Editing a nanobody against a carrier domain-containing protein

The target is a carrier domain-containing protein from unclassified Verrucomicrobiota: MTNTAQRVRELAAEEFQVSANEVQPTSGPEDIKGWDSTAHMRLMARIEETFSVSLDIEEIVEMVTIQAIIDTIKAKIGKS

The starting nanobody, numbered sequentially along its chain: EVQLVESGGGLVQAGGSLRLSCVASGIITDGNLMAWYRQPPGNERDWVATIYKSFIMLADSVKGRFTVSRDNAKNTLYLQMNSLEPEDTATYYCWDNQRKIWGQGTLVTVSS

Nothing here is measured; every structure and outcome is a prediction.

1. Problem: Do Ser54Arg and Phe55Met hurt the nanobody's binding? Solution: Yes, predicted binding suffers badly. In the binder's CDR2, Ser54 has no steady contact, but Phe55 rests against target Pro29, Trp35, Asp36, Ser37, His40 and Val64. The variant has no reliable placement. Flexible methionine may replace that flat ring poorly, though the arginine could also matter. The starting design remains the parent.

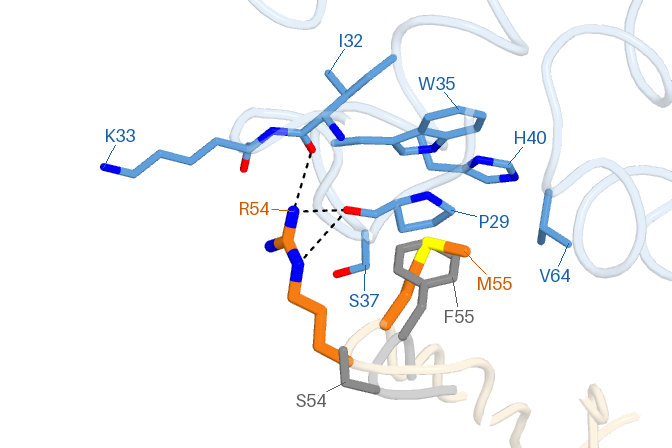
Ser54Arg and Phe55Met near target Pro29, Trp35 and His40, with old side chains gray, new ones orange and target residues blue. In every panel, a dashed line is a polar contact in that particular model; the text counts only contacts that most of the models share.

2. Problem: Is Tyr52Lys something I'd regret ordering? Solution: Probably; predicted binding gets much worse. Tyr52, in CDR2, lies against target Val64, and with lysine no convincing complex forms. A charged, flexible chain is likely a poor partner for that nonpolar residue.

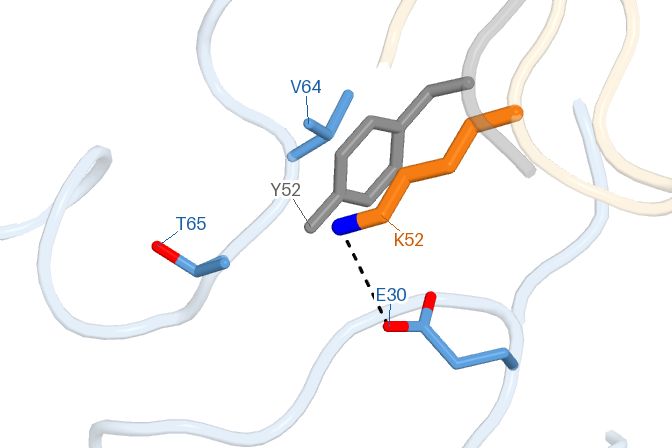
Tyr52Lys beside target Glu30, Val64 and Thr65.

3. Problem: Might Thr50Lys with Phe55Ser make a weaker binder? Solution: Yes, far weaker in the prediction, with no settled pose. CDR2's Thr50 only grazes target Val61, so lysine puts length and charge beside a hydrophobic group, while serine removes the broadly contacting ring at 55. Either could be responsible.

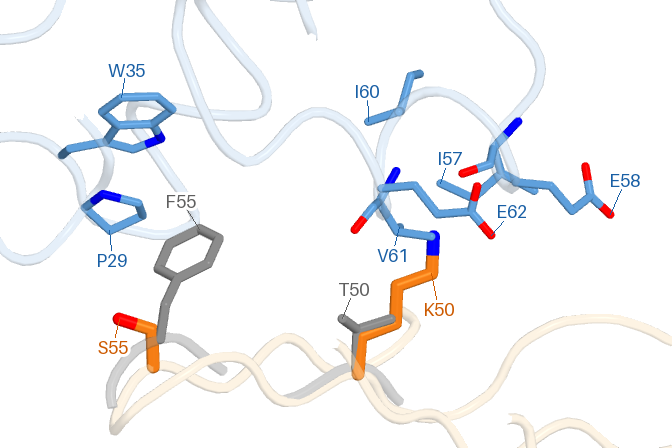
Thr50Lys and Phe55Ser, overlaid on the parent's pose, near target Pro29, Trp35 and Val61.

4. Problem: We need a binder at least as good as the parent. Does Leu58Ile clear that bar? Solution: Yes, it is predicted to surpass it. Neither leucine nor isoleucine at this CDR2 position touches the target steadily, so contacts do not explain the gain. This variant becomes the parent.

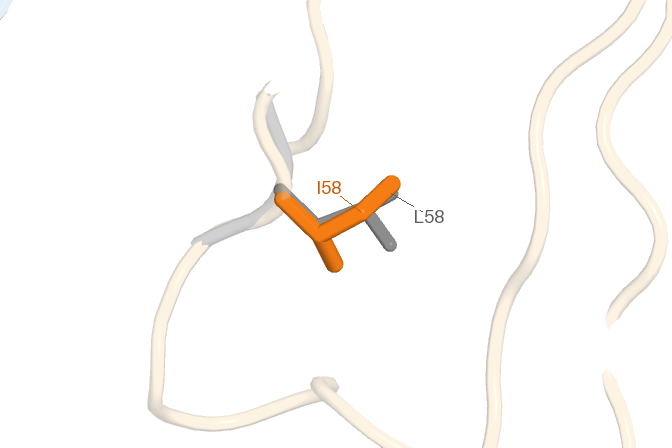
Leu58Ile, with no target residue close enough to draw.

5. Problem: Is the nanobody a worse binder after Tyr52Trp and Lys53Arg? Solution: Yes, it is expected to bind far worse. In the parent, Tyr52 meets target Val64 and its CDR2 neighbor Lys53 meets target Glu30; the variant's position is uncertain. Aromatic character and positive charge both survive, so greater bulk at either site may be the trouble.

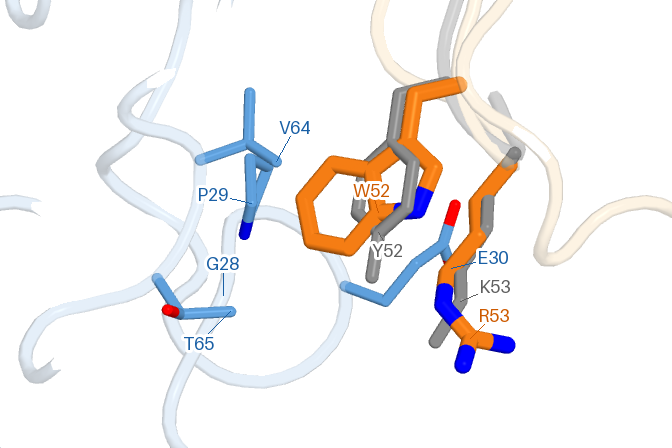
Tyr52Trp and Lys53Arg, overlaid on the parent's pose, near target Pro29, Glu30 and Val64.

6. Problem: Good or bad for binding: Ile28Thr with Met57Leu? Solution: Good, by prediction. CDR1 position 28 has no steady contact before or after. In CDR2, the parent's Met57 touches target His40 and Val61; leucine keeps these and also reaches Ser37 and Met41, while binder Tyr52 picks up target Pro29. A branched hydrophobic chain may fit this helical surface more snugly, although the edits are not tested apart. Both enter the parent.

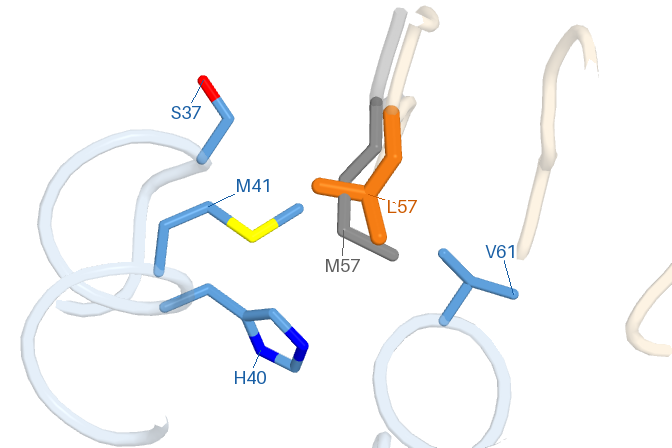
Met57Leu among target Ser37, His40, Met41 and Val61.

7. Problem: Do Phe55Tyr and Asn97Arg hurt binding? Solution: Yes, severely in the prediction, which finds no dependable pose. Tyrosine adds a hydroxyl to the closely surrounded ring at 55, perhaps without room for it. CDR3's Asn97 touches target Glu62, where arginine looks electrostatically attractive but is much longer. We cannot separate the two effects.

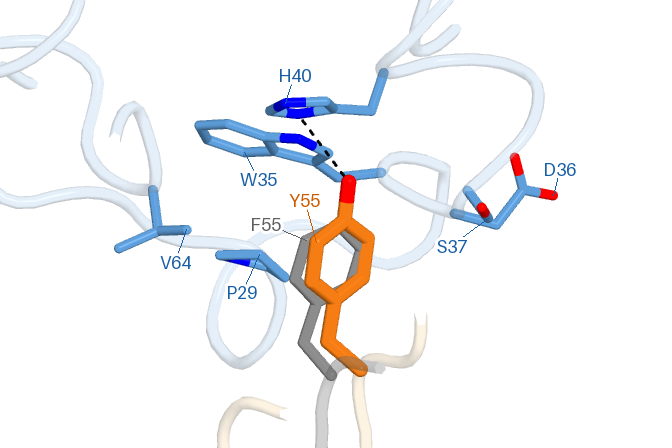
Phe55Tyr among target Pro29, Trp35, His40 and Val64.

8. Problem: Would I regret ordering Lys53Leu with Phe55Tyr? Solution: Probably; computed binding drops sharply. The parent's Lys53 forms a salt bridge with target Glu30, which leucine cannot make, and position 55 again carries the extra hydroxyl. Either change may account for the lack of a convincing complex.

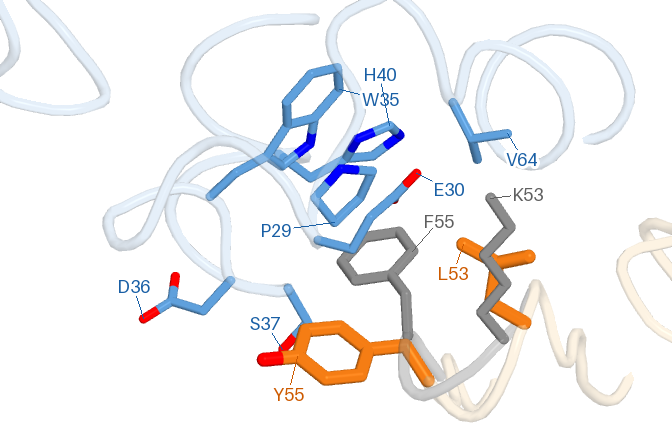
Lys53Leu and Phe55Tyr, overlaid on the parent's pose, near target Glu30, Trp35 and His40.

9. Problem: Can you tell me whether Tyr52Phe with Leu57Ser weakens the binder? Solution: It does, greatly, as modelled, and the pose becomes uncertain. Position 52 keeps the ring that meets target Pro29 and Val64 but loses its hydroxyl. Small, polar serine probably cannot cover target Met41 and Val61 as Leu57 does.

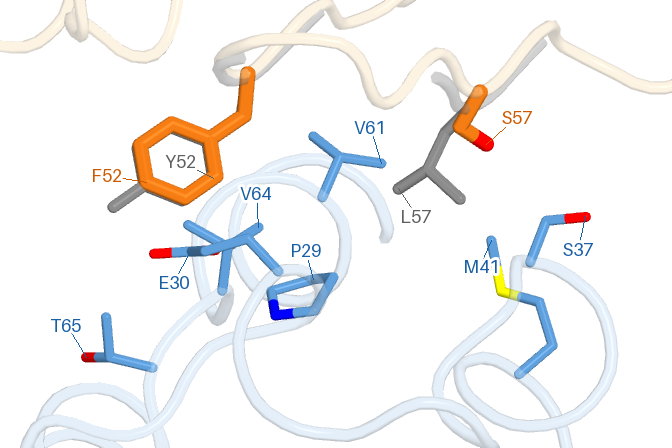
Tyr52Phe and Leu57Ser, overlaid on the parent's pose, near target Pro29, Met41, Val61 and Val64.

10. Problem: Does Thr50Tyr at least match the parent? Solution: No, its predicted binding falls far short. Threonine's light touch on target Val61 might suggest space to fill, yet with tyrosine the nanobody has no reliable placement. Together with the lysine variant, this suggests little room for a large side chain.

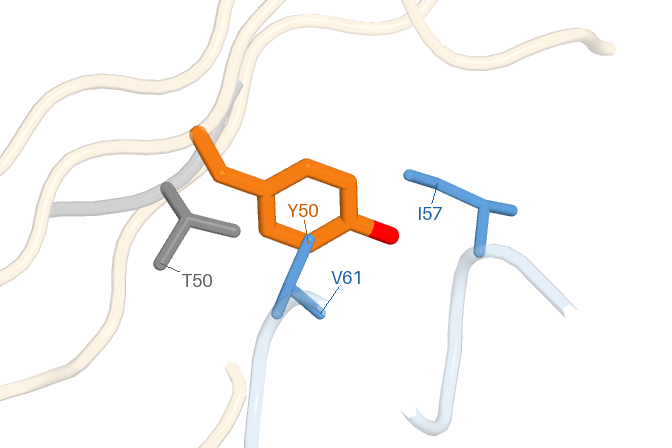
Thr50Tyr beside target Ile57 and Val61.

11. Problem: Is binding worse after Tyr52Val and Phe55Thr? Solution: Yes, much worse by prediction, with no settled pose. Both parent rings touch target Pro29 and Val64. Short, branched replacements probably leave that shared surface uncovered.

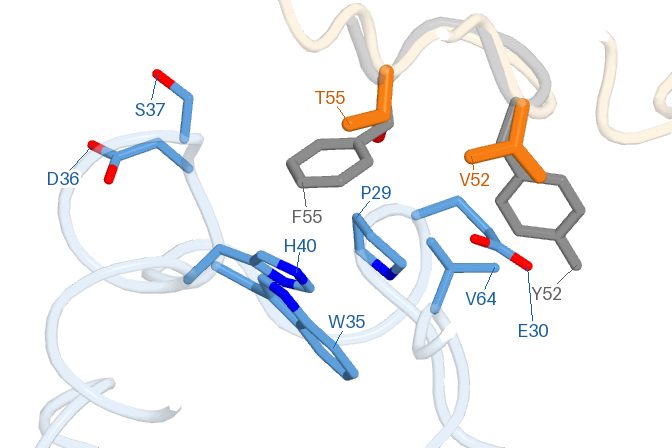
Tyr52Val and Phe55Thr, overlaid on the parent's pose, near target Pro29, Trp35 and Val64.

12. Problem: Good or bad: Lys53Asn with Phe55Asn? Solution: Very bad for predicted binding. Neutral asparagine cannot keep the salt bridge to target Glu30, and at 55 it offers a small polar amide where a ring lay against target Trp35 and His40. No credible complex emerges, perhaps for both reasons.

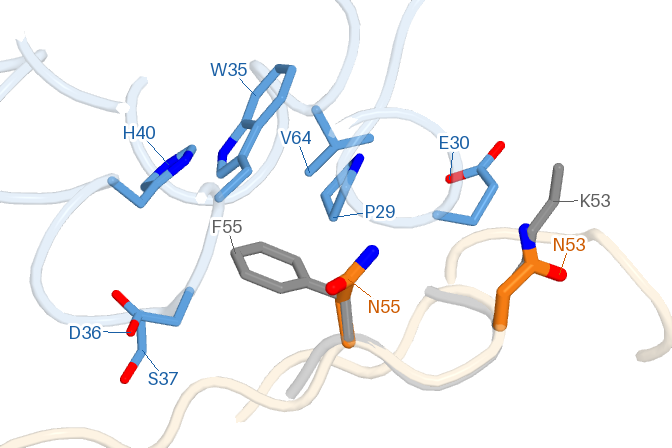
Lys53Asn and Phe55Asn, overlaid on the parent's pose, near target Glu30, Trp35 and His40.

13. Problem: Do Tyr52Phe and Asn97Leu harm binding? Solution: Yes, the predicted loss is large, although here a pose persists. Phe52 keeps target Val64 but loses Pro29, and Leu97 touches target Glu62 as asparagine did. Binder Ser54 gains hydrogen bonds to target Glu30, including through the backbone, yet these do not compensate. The missing hydroxyl, or a bulky nonpolar group against glutamate, may be the cost.

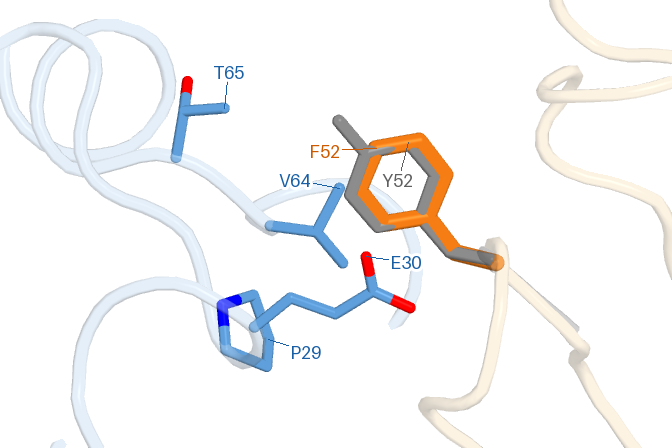
Tyr52Phe near target Pro29, Glu30 and Val64.

14. Problem: Are Lys53Arg and Leu57Asn edits I'd regret ordering? Solution: Probably; expected binding is far poorer, and the placement is unreliable. Arginine could in principle still pair with target Glu30. Asparagine is roughly leucine's size but polar, which may suit target Met41 and Val61 badly. Neither edit is isolated.

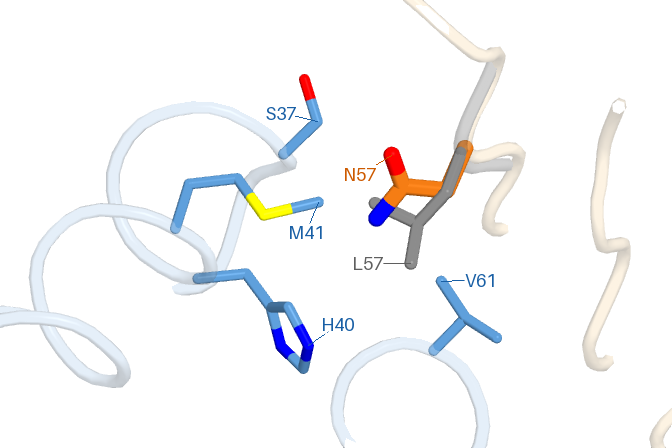
Leu57Asn, overlaid on the parent's pose, near target Ser37, His40, Met41 and Val61.

15. Problem: Does Phe55Thr alone make a weaker binder? Solution: Yes, far weaker as computed. This edit is enough by itself to leave no convincing complex. Threonine presumably cannot span the patch from target Pro29 and Trp35 to His40 and Val64, which supports Phe55's role as an anchor.

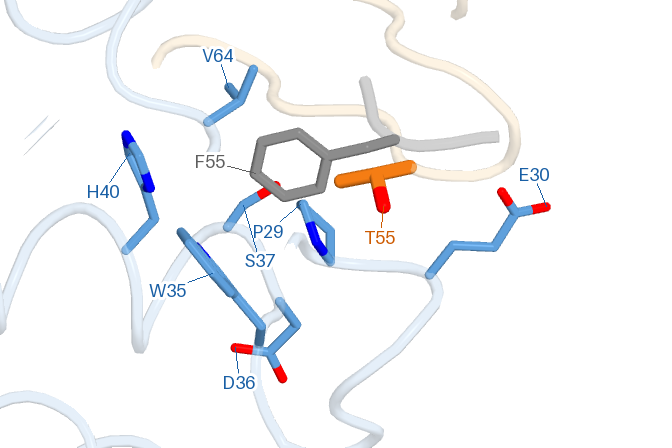
Phe55Thr among target Pro29, Trp35, His40 and Val64.

16. Problem: Does Leu33Trp with Phe55Ser hold up against the parent? Solution: No, it falls well below in predicted binding, with no dependable pose. CDR1's Leu33 lies against target Glu62 and Val64, where tryptophan may crowd the interface. Losing the ring at 55 could suffice, however, so we learn little about position 33.

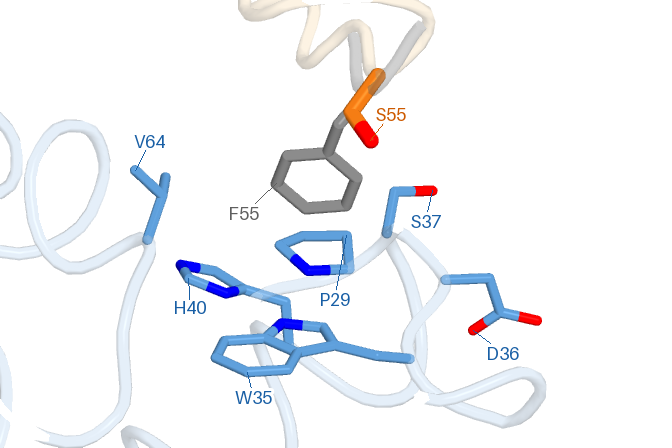
Phe55Ser, overlaid on the parent's pose, near target Trp35, His40 and Val64.

17. Problem: Is this a worse binder after Ile56Ala and Leu57Gly? Solution: Yes, far worse in the model, and its position is uncertain. CDR2's Ile56 only brushes target Ser37, whereas Leu57 covers Ser37, His40, Met41 and Val61. Glycine removes that side chain and may loosen the loop, making it the likelier cause.

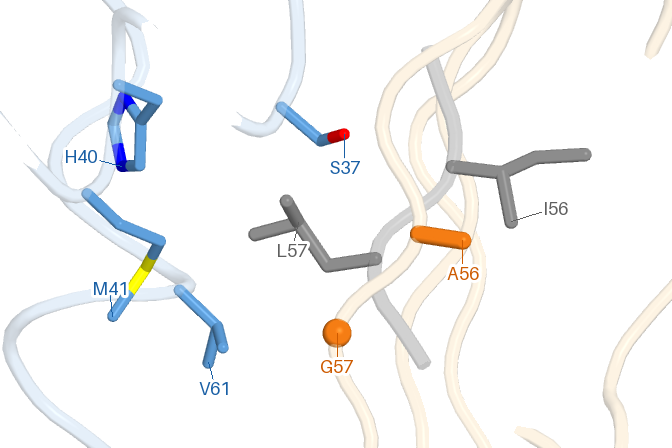
Ile56Ala and Leu57Gly near target Ser37, His40, Met41 and Val61.

18. Problem: Good or bad for binding: Thr29Glu with Asn97Ala? Solution: Good, according to the prediction. Binder position 29, in CDR1, has no steady contact with either side chain. Ala97 only grazes target Glu62, which asparagine touched more fully. Less crowding there would fit the poor results of the arginine and leucine variants, but the contacts alone do not explain the gain, and neither edit is isolated. Both are kept.

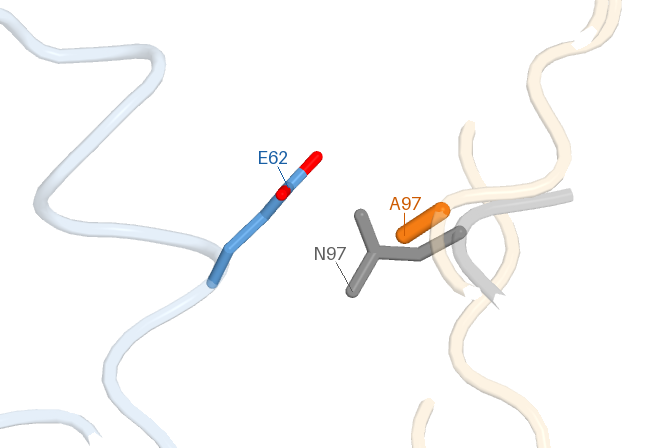
Asn97Ala beside target Glu62.

The best design carries Ile28Thr, Thr29Glu, Met57Leu, Leu58Ile and Asn97Ala. It has a confidently modelled interface and is predicted to bind far better than the start.

Its sequence is: EVQLVESGGGLVQAGGSLRLSCVASGITEDGNLMAWYRQPPGNERDWVATIYKSFILIADSVKGRFTVSRDNAKNTLYLQMNSLEPEDTATYYCWDAQRKIWGQGTLVTVSS

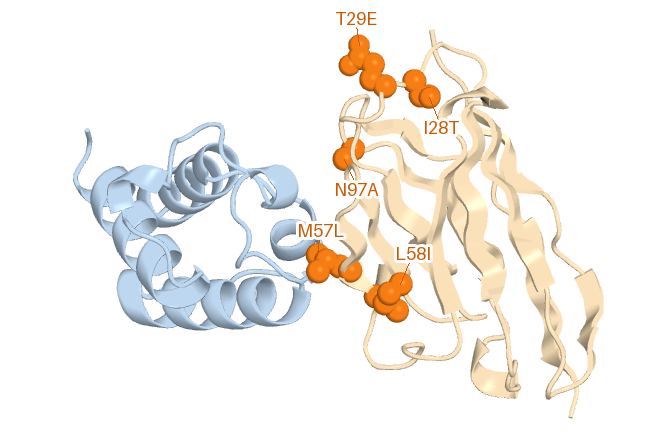
The final complex, with the target pale blue, the binder pale orange and side chains that differ from the start as orange spheres.

What does this target want? The predictions favor keeping CDR2's central side chains: phenylalanine at 55 against target Pro29, Trp35, Asp36, Ser37, His40 and Val64; tyrosine at 52 over target Pro29 and Val64; and lysine at 53 paired with target Glu30. At 57 they favor a hydrophobic residue, leucine in the best design, against target Ser37, His40 and Val61. Single edits support Tyr52 and Phe55, while the case for 53 and 57 rests on combined edits.

Around this core, binder Leu33 meets target Glu62 and Val64, framework Tyr37 meets target Glu58, framework Trp47 covers target Ile57 and Val61, and CDR3's Trp95 hydrogen-bonds to target Glu62. None of these is edited alone.

The predictions also favor isoleucine at binder position 58 and small side chains at 50 and, more tentatively, 97. They argue against replacing either CDR2 ring, even with another aromatic, giving up Lys53, adding bulk at 50, or putting a polar residue or glycine at 57.